# A two-helix minibinder against a bacterial replication protein

The target is a bacterial replication protein, or possibly one domain of it.

Target sequence: MENNKRVDTRSKTWNILVYPESALTNWKQKLVEEGIFFVCSPLHDKDHLETGELVKPHWHVLLCFTSNKTYQQALEVSQMINGTIPERAKSTGGSIRYMIHIDSPDKYQYKKSDIEVYGNIDIEQYFRISSTDRYELVREMITFI

Starting binder, 63 residues: SEKERREEIIEELEKIKEELEKQLEIAEDANINGDERIEAIIDFLYFLIFIVKMDIIIAKKQD

Folding the sequences together gives this model.
């Protein structure tokens, strides 16, 4: 079915989740051996739903390819390590900032220093802007649109 | 029940996602000249949609 082309399925960066309960043993090393660069969050083992329920431990992983990949290509990489269905990263900075919940003050705050980087990826640039500045942009957007 | 509360939260998040997607479409339609401010709004909408999508996926994985 040809849609309105609302989704460009190719990207260099893809978000997945990796759960310790199902992940391939040594999955980080597996990605390294396959030559895949990625950024990995701290283990999210202190998250709670709004219900108060403890969230199952997981990692947020941003796959960082050297060339644009299709959804199917990103899916193959995620499946290799028993990760979840990949989501194209339309905001690389947003994906990385979410790894520690810096823009989600009602959630547990993880440490930036616990983010792991595998490859030549500069994440420091994404932490220069404050959470307040991002929320102010959203407020202006609501009034603009 | 806990499951019912979780399903209610998921339903609310889906509605928020739909509204954000509508706002994204409006912003993309308005961006005929590549205005930097509109581009920044579009980028932040993608970020918000990602957050909401992650919250939905994570909530559904609580089985």
């Amino acid at each position: 079915m040809e849609n309105n082309k609302r989704v460009d399925t190719r990207s260099k960066t893809w978000n997945i989740l990796v759960y310790p309960e199902s992940a391939l043993t040594n999955w980080k090393q597996k990605l390294v051996e396959e030559g895949i660069f990625f950024v990995c969050s701290p283990l999210h083992d202190k998250d709670h739903l709004e219900t108060g329920e403890l969230v199952k431990p997981h990692w947020h992983v941003l796959l960082c390819f050297t060339s644009n990949k299709t959804y199917q290509q990103a899916l193959e990489v995620s499946q290799m390590i028993n990760g979840t269905i990949p989501e194209r990263a339309k905001s690389t900075g947003g994906s990385i900032r979410y790894m520690i919940h810096i823009d989600s003050p009602d959630k547990y705050q993880y440490k930036k220093s616990d983010i792991e980087v595998y490859g030549n990826i500069d994440i420091e640039q994404y932490f220069r802007i404050s959470s307040t500045d991002r929320y102010e942009l959203v407020r202006e957007m609501i009034t603009f649109i | 029940s806990e499951k019912e509360r979780r399903e209610e939260i998921i339903e609310e998040l889906e509605k928020i996602k739909e509204e954000l997607e509508k706002q994204l479409e409006i912003a993309e339609d308005a961006n005929i000249n590549g205005d930097e401010r509109i581009e920044a709004i579009i980028d932040f909408l993608y970020f918000l949609i990602f957050i909401v999508k992650m919250d939905i996926i994570i909530a559904k994985k609580q089985d």

All structures here are computer models, and every effect on binding is predicted from them, not measured.

The binder's second helix supplies most of the interface. Its early turns lie against the target helix bearing R134, V138 and M141, its middle covers target Y98, and its end reaches the target loop around V55 and K56. Helix 1 meets that loop at target L49 and E53. Each variant is compared with the baseline, the best design so far, which at first is the starting binder.

## The middle of helix 2

Q: Binder I51 rests against target Y98. What does I51K do?

A: The variant ranks about level with the baseline, which stays. Lysine keeps the Y98 contact and adds a hydrogen bond to target Y135. Its hydrocarbon stem probably stands in for isoleucine, while the new bond brings no evident gain.

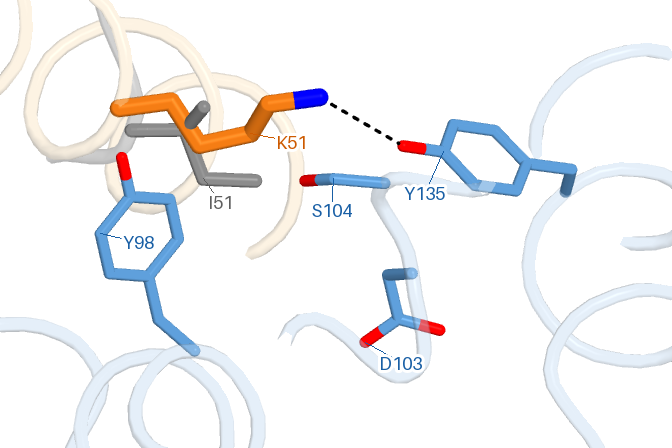
I51K near target Y98, D103, S104 and Y135, with the old side chain gray, the new one orange and target residues blue. These views use one predicted model apiece and draw its polar contacts as dashes; some don't hold up in repeat predictions, and the text doesn't count them.

Q: Binder F44 lies against target R134 and V138. How does F44W fare?

A: Predicted binding is essentially unchanged, and the change is not kept. Tryptophan touches the same residues, so the site seems to have room for a larger ring without rewarding it.

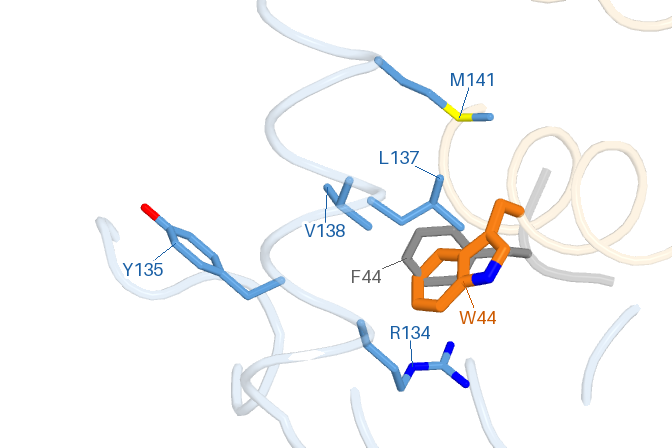
F44W beside target R134, Y135, L137, V138 and M141.

## The binder's C-terminal end and sites along its helices

Q: Binder L45 contacts target M141, A59 grazes target L49, and D63 has a backbone hydrogen bond with target K56. What comes of L45F/A59M/D63R?

A: The calculation strongly disfavors it, so the baseline stands. No reliable binding arrangement emerges. The larger side chains may crowd the interface, but their effects cannot be separated.

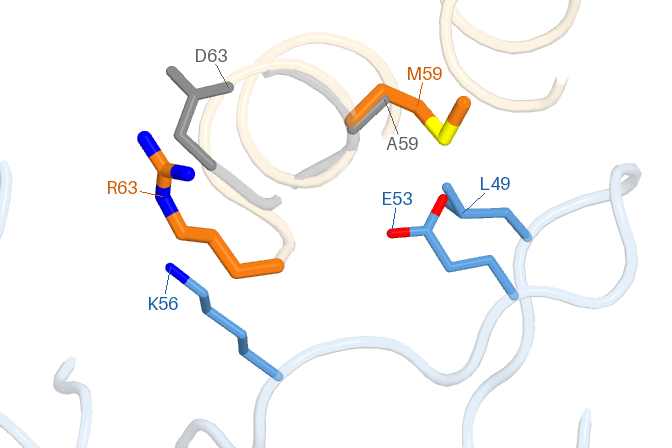
A59M and D63R near target L49, E53 and K56, with the variant overlaid on the baseline's pose.

Q: Binder I26 has no consistent target contact, and Y46 leans on target K90. Binder Q62 touches target V55 and hydrogen-bonds to target E53 and the backbone of L54 and K56. What about I26F/Y46D/Q62H?

A: This variant ranks far lower and is dropped. Its position on the target is uncertain. Aspartate offers little surface to lay against a lysine's stem, and histidine may not reproduce glutamine's hydrogen bonds, though neither explanation is tested alone.

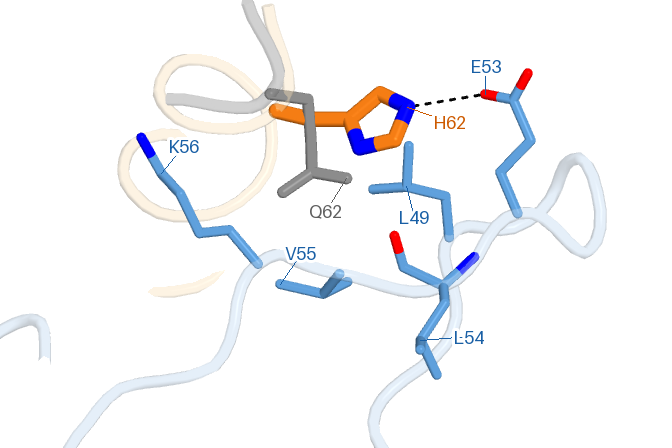
Q62H beside target L49, E53, L54, V55 and K56.

Q: Binder I26 is away from the interface, R37 brushes target F144, and D63 bonds to target K56 through the backbone. How does I26K/R37K/D63K compare?

A: Predicted binding is much weaker, and the baseline remains. Binder K26 and K63 have no lasting target contact, and K37 only skims target E140. Elsewhere, binder F50 loses target S95, while D43 gains a hydrogen bond to target S91 and Q62 reaches target L49. These modest shifts do not explain so large a drop.

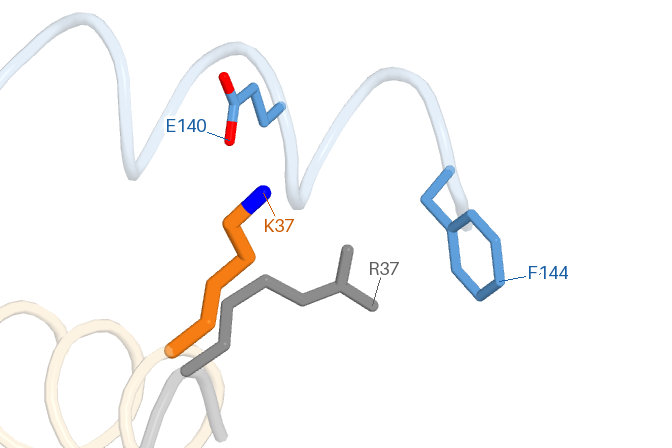
R37K near target E140 and F144.

Q: Binder F50 nestles among target N15, S95 and Y98, Q62 hydrogen-bonds to the target loop, and I26 has no regular partner. What follows from I26F/F50N/Q62D?

A: The set is predicted to destabilize the complex greatly and is discarded. The model cannot place it with confidence. Replacing a well-seated ring with a small polar amide is a plausible cause, as is putting aspartate near the acidic target E53.

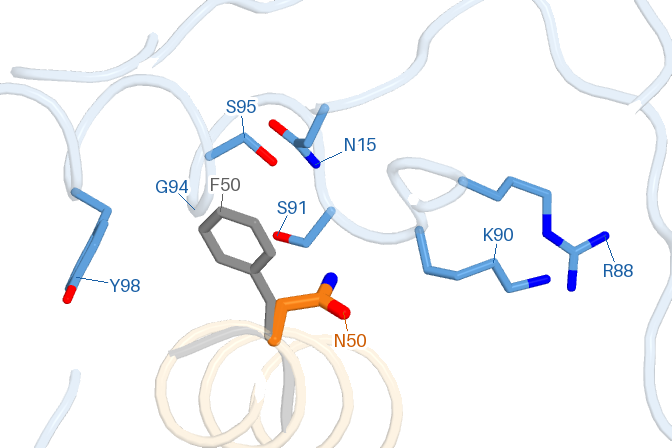
F50N among target N15, K90, S91, G94, S95 and Y98, with the variant superimposed on the baseline's pose.

## The start of helix 1 and its partners

Q: Binder E2 sits against the like-charged target E53, R6 forms a salt bridge with E53 and touches target L49, and F44 covers target R134 and V138. What does E2K/R6K/F44H do?

A: It falls far down the ranking and is not adopted. No dependable pose is found. Lysine at position 2 should remove a repulsion, so the cost may lie in losing arginine's reach at 6 or in the smaller, more polar ring at 44.

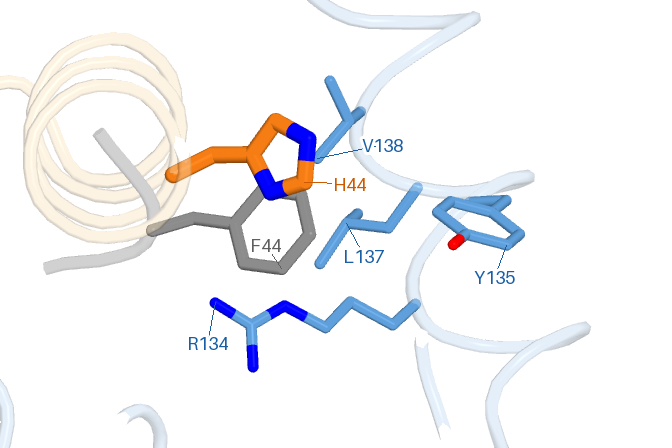
F44H beside target R134, Y135, L137 and V138.

Q: Binder R5 only just reaches target T51. What happens with R5Y?

A: The calculation has no real preference, so the baseline holds. Tyrosine settles against T51, and binder Q62 picks up target L49. Contacts at this edge of the interface may be too exposed to add much.

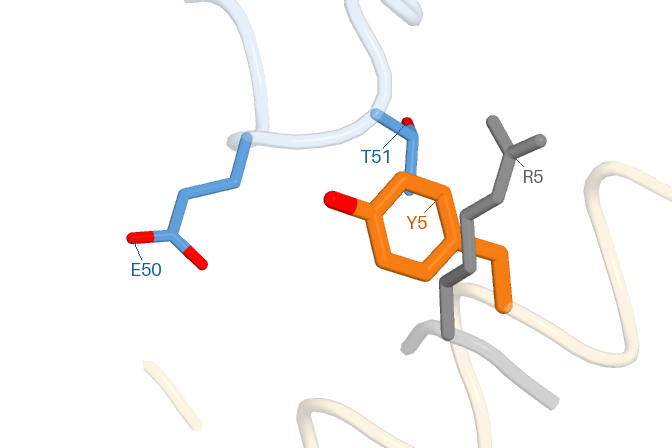
R5Y near target E50 and T51.

## Along the face of helix 2

Q: Binder I58 fits against target V55 and H58. How does I58W fare?

A: This single change is strongly disfavored and is left behind. The binder no longer has a well-defined position on the target. Tryptophan's double ring is probably too bulky for this spot.

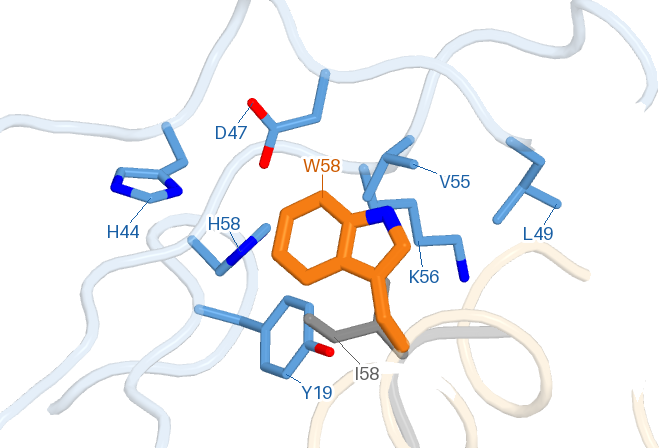
I58W near target Y19, L49, V55, K56 and H58, with the variant laid over the baseline's pose.

Q: Binder I38 touches target F144, L48 has no steady partner, and D55 makes a hydrogen bond to target Y98 and a salt bridge to target K107. What comes of I38M/L48V/D55H?

A: The variant ranks lower, and the baseline is retained. The binder sits differently, with H55 against target I142 and neither M38 nor V48 holding a target contact. Losing aspartate's polar links may have freed the helix to move, though the other changes could contribute.

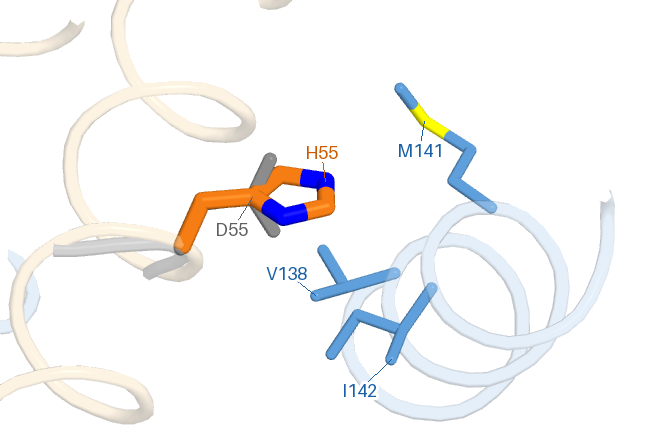
D55H near target V138, M141 and I142, with the old binder overlaid on the new pose.

Q: Binder F44 has target R134 and V138 as neighbors. What about F44R?

A: Predicted binding stays about the same, and so does the baseline. Arginine keeps the V138 contact but brings its positive charge close to R134. Binder R5 gains target T51, and F50 loses target S95. As with tryptophan, a long side chain that still covers V138 appears sufficient.

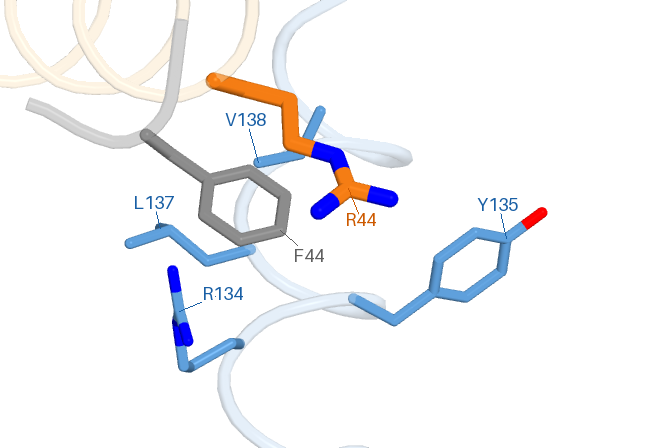
F44R beside target R134, Y135, L137 and V138.

Q: Binder Y46 rests on target K90. What does Y46L do?

A: Its rank is practically unchanged, and it is not carried forward. Leucine also lies against K90, which suggests that nonpolar surface matters here more than an aromatic ring or a hydroxyl.

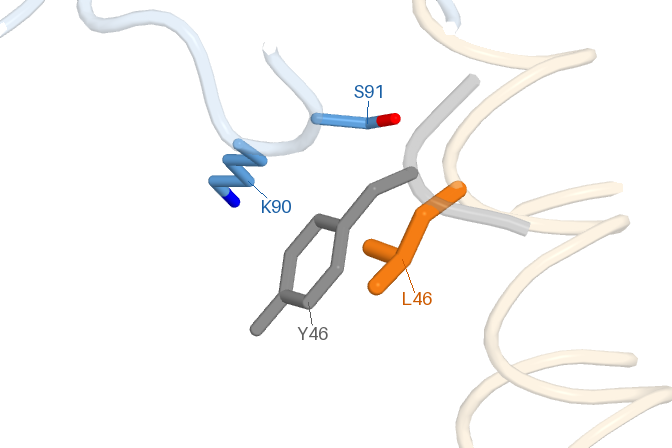
Y46L near target K90 and S91.

## The ends and center of helix 2

Q: Binder I41 contacts target M141, I58 meets target V55 and H58, and Q62 hydrogen-bonds to target E53, L54 and K56. How does I41Y/I58F/Q62N compare?

A: It is predicted to stabilize the complex and becomes the baseline. Binder Y41 spreads across target V138, M141, I142 and I145, while F58 adds target L17 and H60 to isoleucine's contacts. Binder N62 touches target L49 and keeps the bond to the backbone of L54. Elsewhere, binder R37 gains a salt bridge to target E140, and K61 and D63 lose their backbone bonds with target K56.

Broader nonpolar contact at both ends probably outweighs the lost bonds, with phenylalanine fitting where tryptophan seemed too large. No single change can be given the credit.

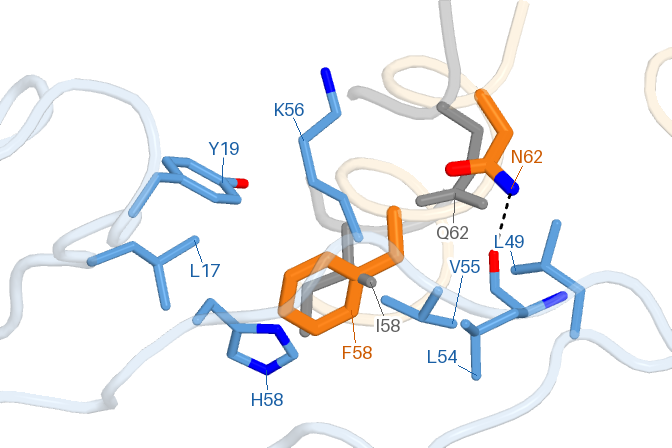
I58F and Q62N among target L17, Y19, L49, L54, V55, K56 and H58.

Q: In this baseline, binder F47 lies against target G94, Y98, D103 and R134. What happens with F47S?

A: Predicted binding is stronger, and this variant takes over as the baseline. Serine hydrogen-bonds to target S91. Binder F44 gains target D103, L48 gains target Y135, and Y41 trades target I142 for L137, while R5 loses target T51 and M54 loses target L17. A small polar residue may suit these partly charged surroundings better than a ring, and may let the neighboring side chains settle closer.

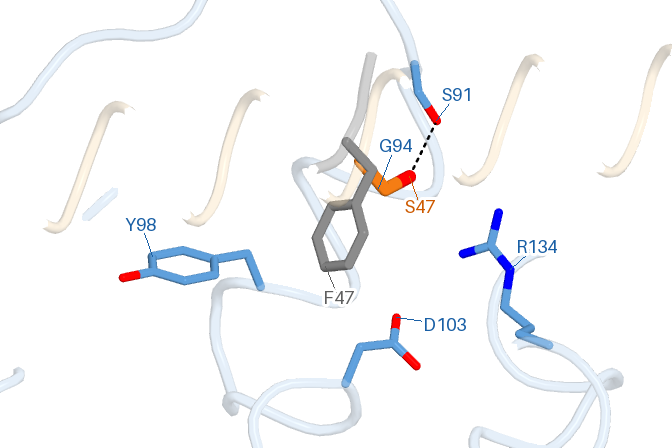
F47S among target S91, G94, Y98, D103 and R134.

Q: Binder D43 and S47 both hydrogen-bond to target S91, D43 also forms a salt bridge with target R134, and I51 touches target Y98 and D103. What follows from D43M/S47Y/I51L?

A: The calculation disfavors it heavily, leaving the baseline in place. The modelled placement is unreliable. Methionine cannot make aspartate's polar links, and tyrosine returns bulk to position 47, so both are plausible causes, though leucine may share the blame.

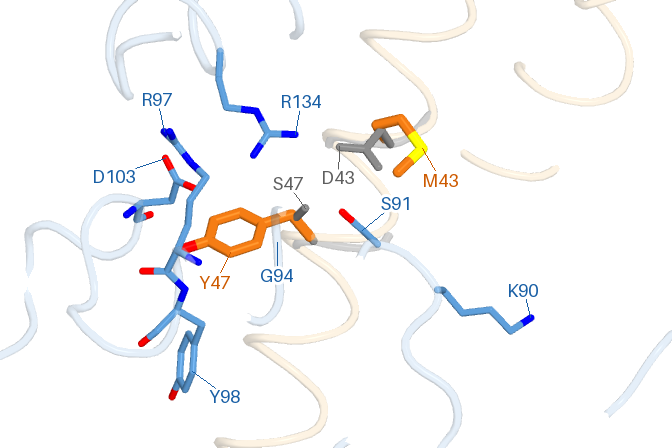
D43M and S47Y near target S91, G94, Y98, D103 and R134, with the variant set onto the baseline's pose.

Q: Binder F44 contacts target D103, R134, Y135 and V138, and F58 contacts target L17, V55, H58 and H60. Binder N62 meets target L49 and the backbone of L54. What about F44L/F58W/N62H?

A: The variant ranks much lower and is set aside. No convincing pose is obtained. Tryptophan at 58 is the leading suspect, since it was strongly disfavored on its own earlier.

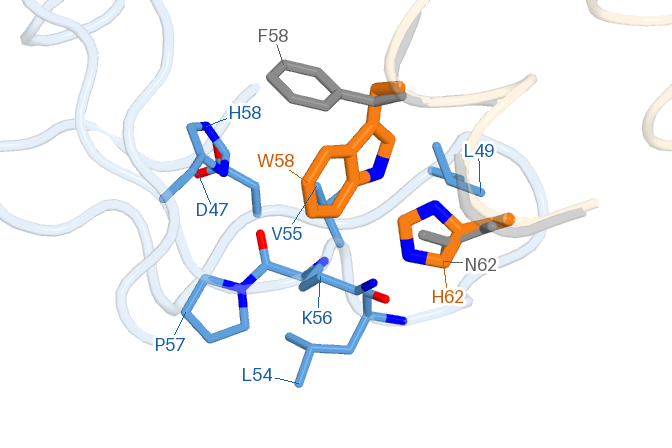
F58W and N62H near target L49, L54, V55, K56 and H58, with the variant overlaid on the baseline's pose.

## What this target wants from a binder

The best design carries I41Y/F47S/I58F/Q62N. It ranks far above the starting binder, and its interface is predicted with confidence.

Final sequence: SEKERREEIIEELEKIKEELEKQLEIAEDANINGDERIEAYIDFLYSLIFIVKMDIIFAKKND

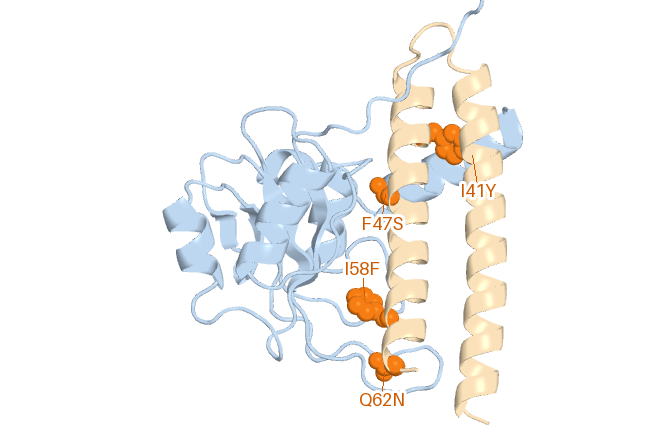
The final complex, with the target pale blue, the binder pale orange and side chains that differ from the start as orange spheres.

The predictions favor a helix with a single aromatic ring toward each end of its binding face. Binder Y41 covers target L137, V138, M141 and I145, and F58 sits among target L17, V55, H58 and H60. These arrived together with N62, which bonds to the target loop's backbone, so their separate worth is unknown.

In the center, the calculation prefers serine to phenylalanine at binder position 47, beside target S91. Binder F50, I51 and M54 provide nonpolar cover for target Y98. Around them, binder R6, R37, D43, K53 and D55 pair with target E53, E140, R134, E87 and K107 respectively, although none of these salt bridges was tested alone.

On the starting binder, position 44 tolerates tryptophan or arginine, 46 leucine, 51 lysine and 5 tyrosine, all without predicted gain. The clearest thing to avoid is tryptophan at 58. More tentatively, since the evidence comes from combined changes, the predictions argue against shrinking F44 or F50, removing the acids at 43 and 55, and placing histidine or aspartate at 62.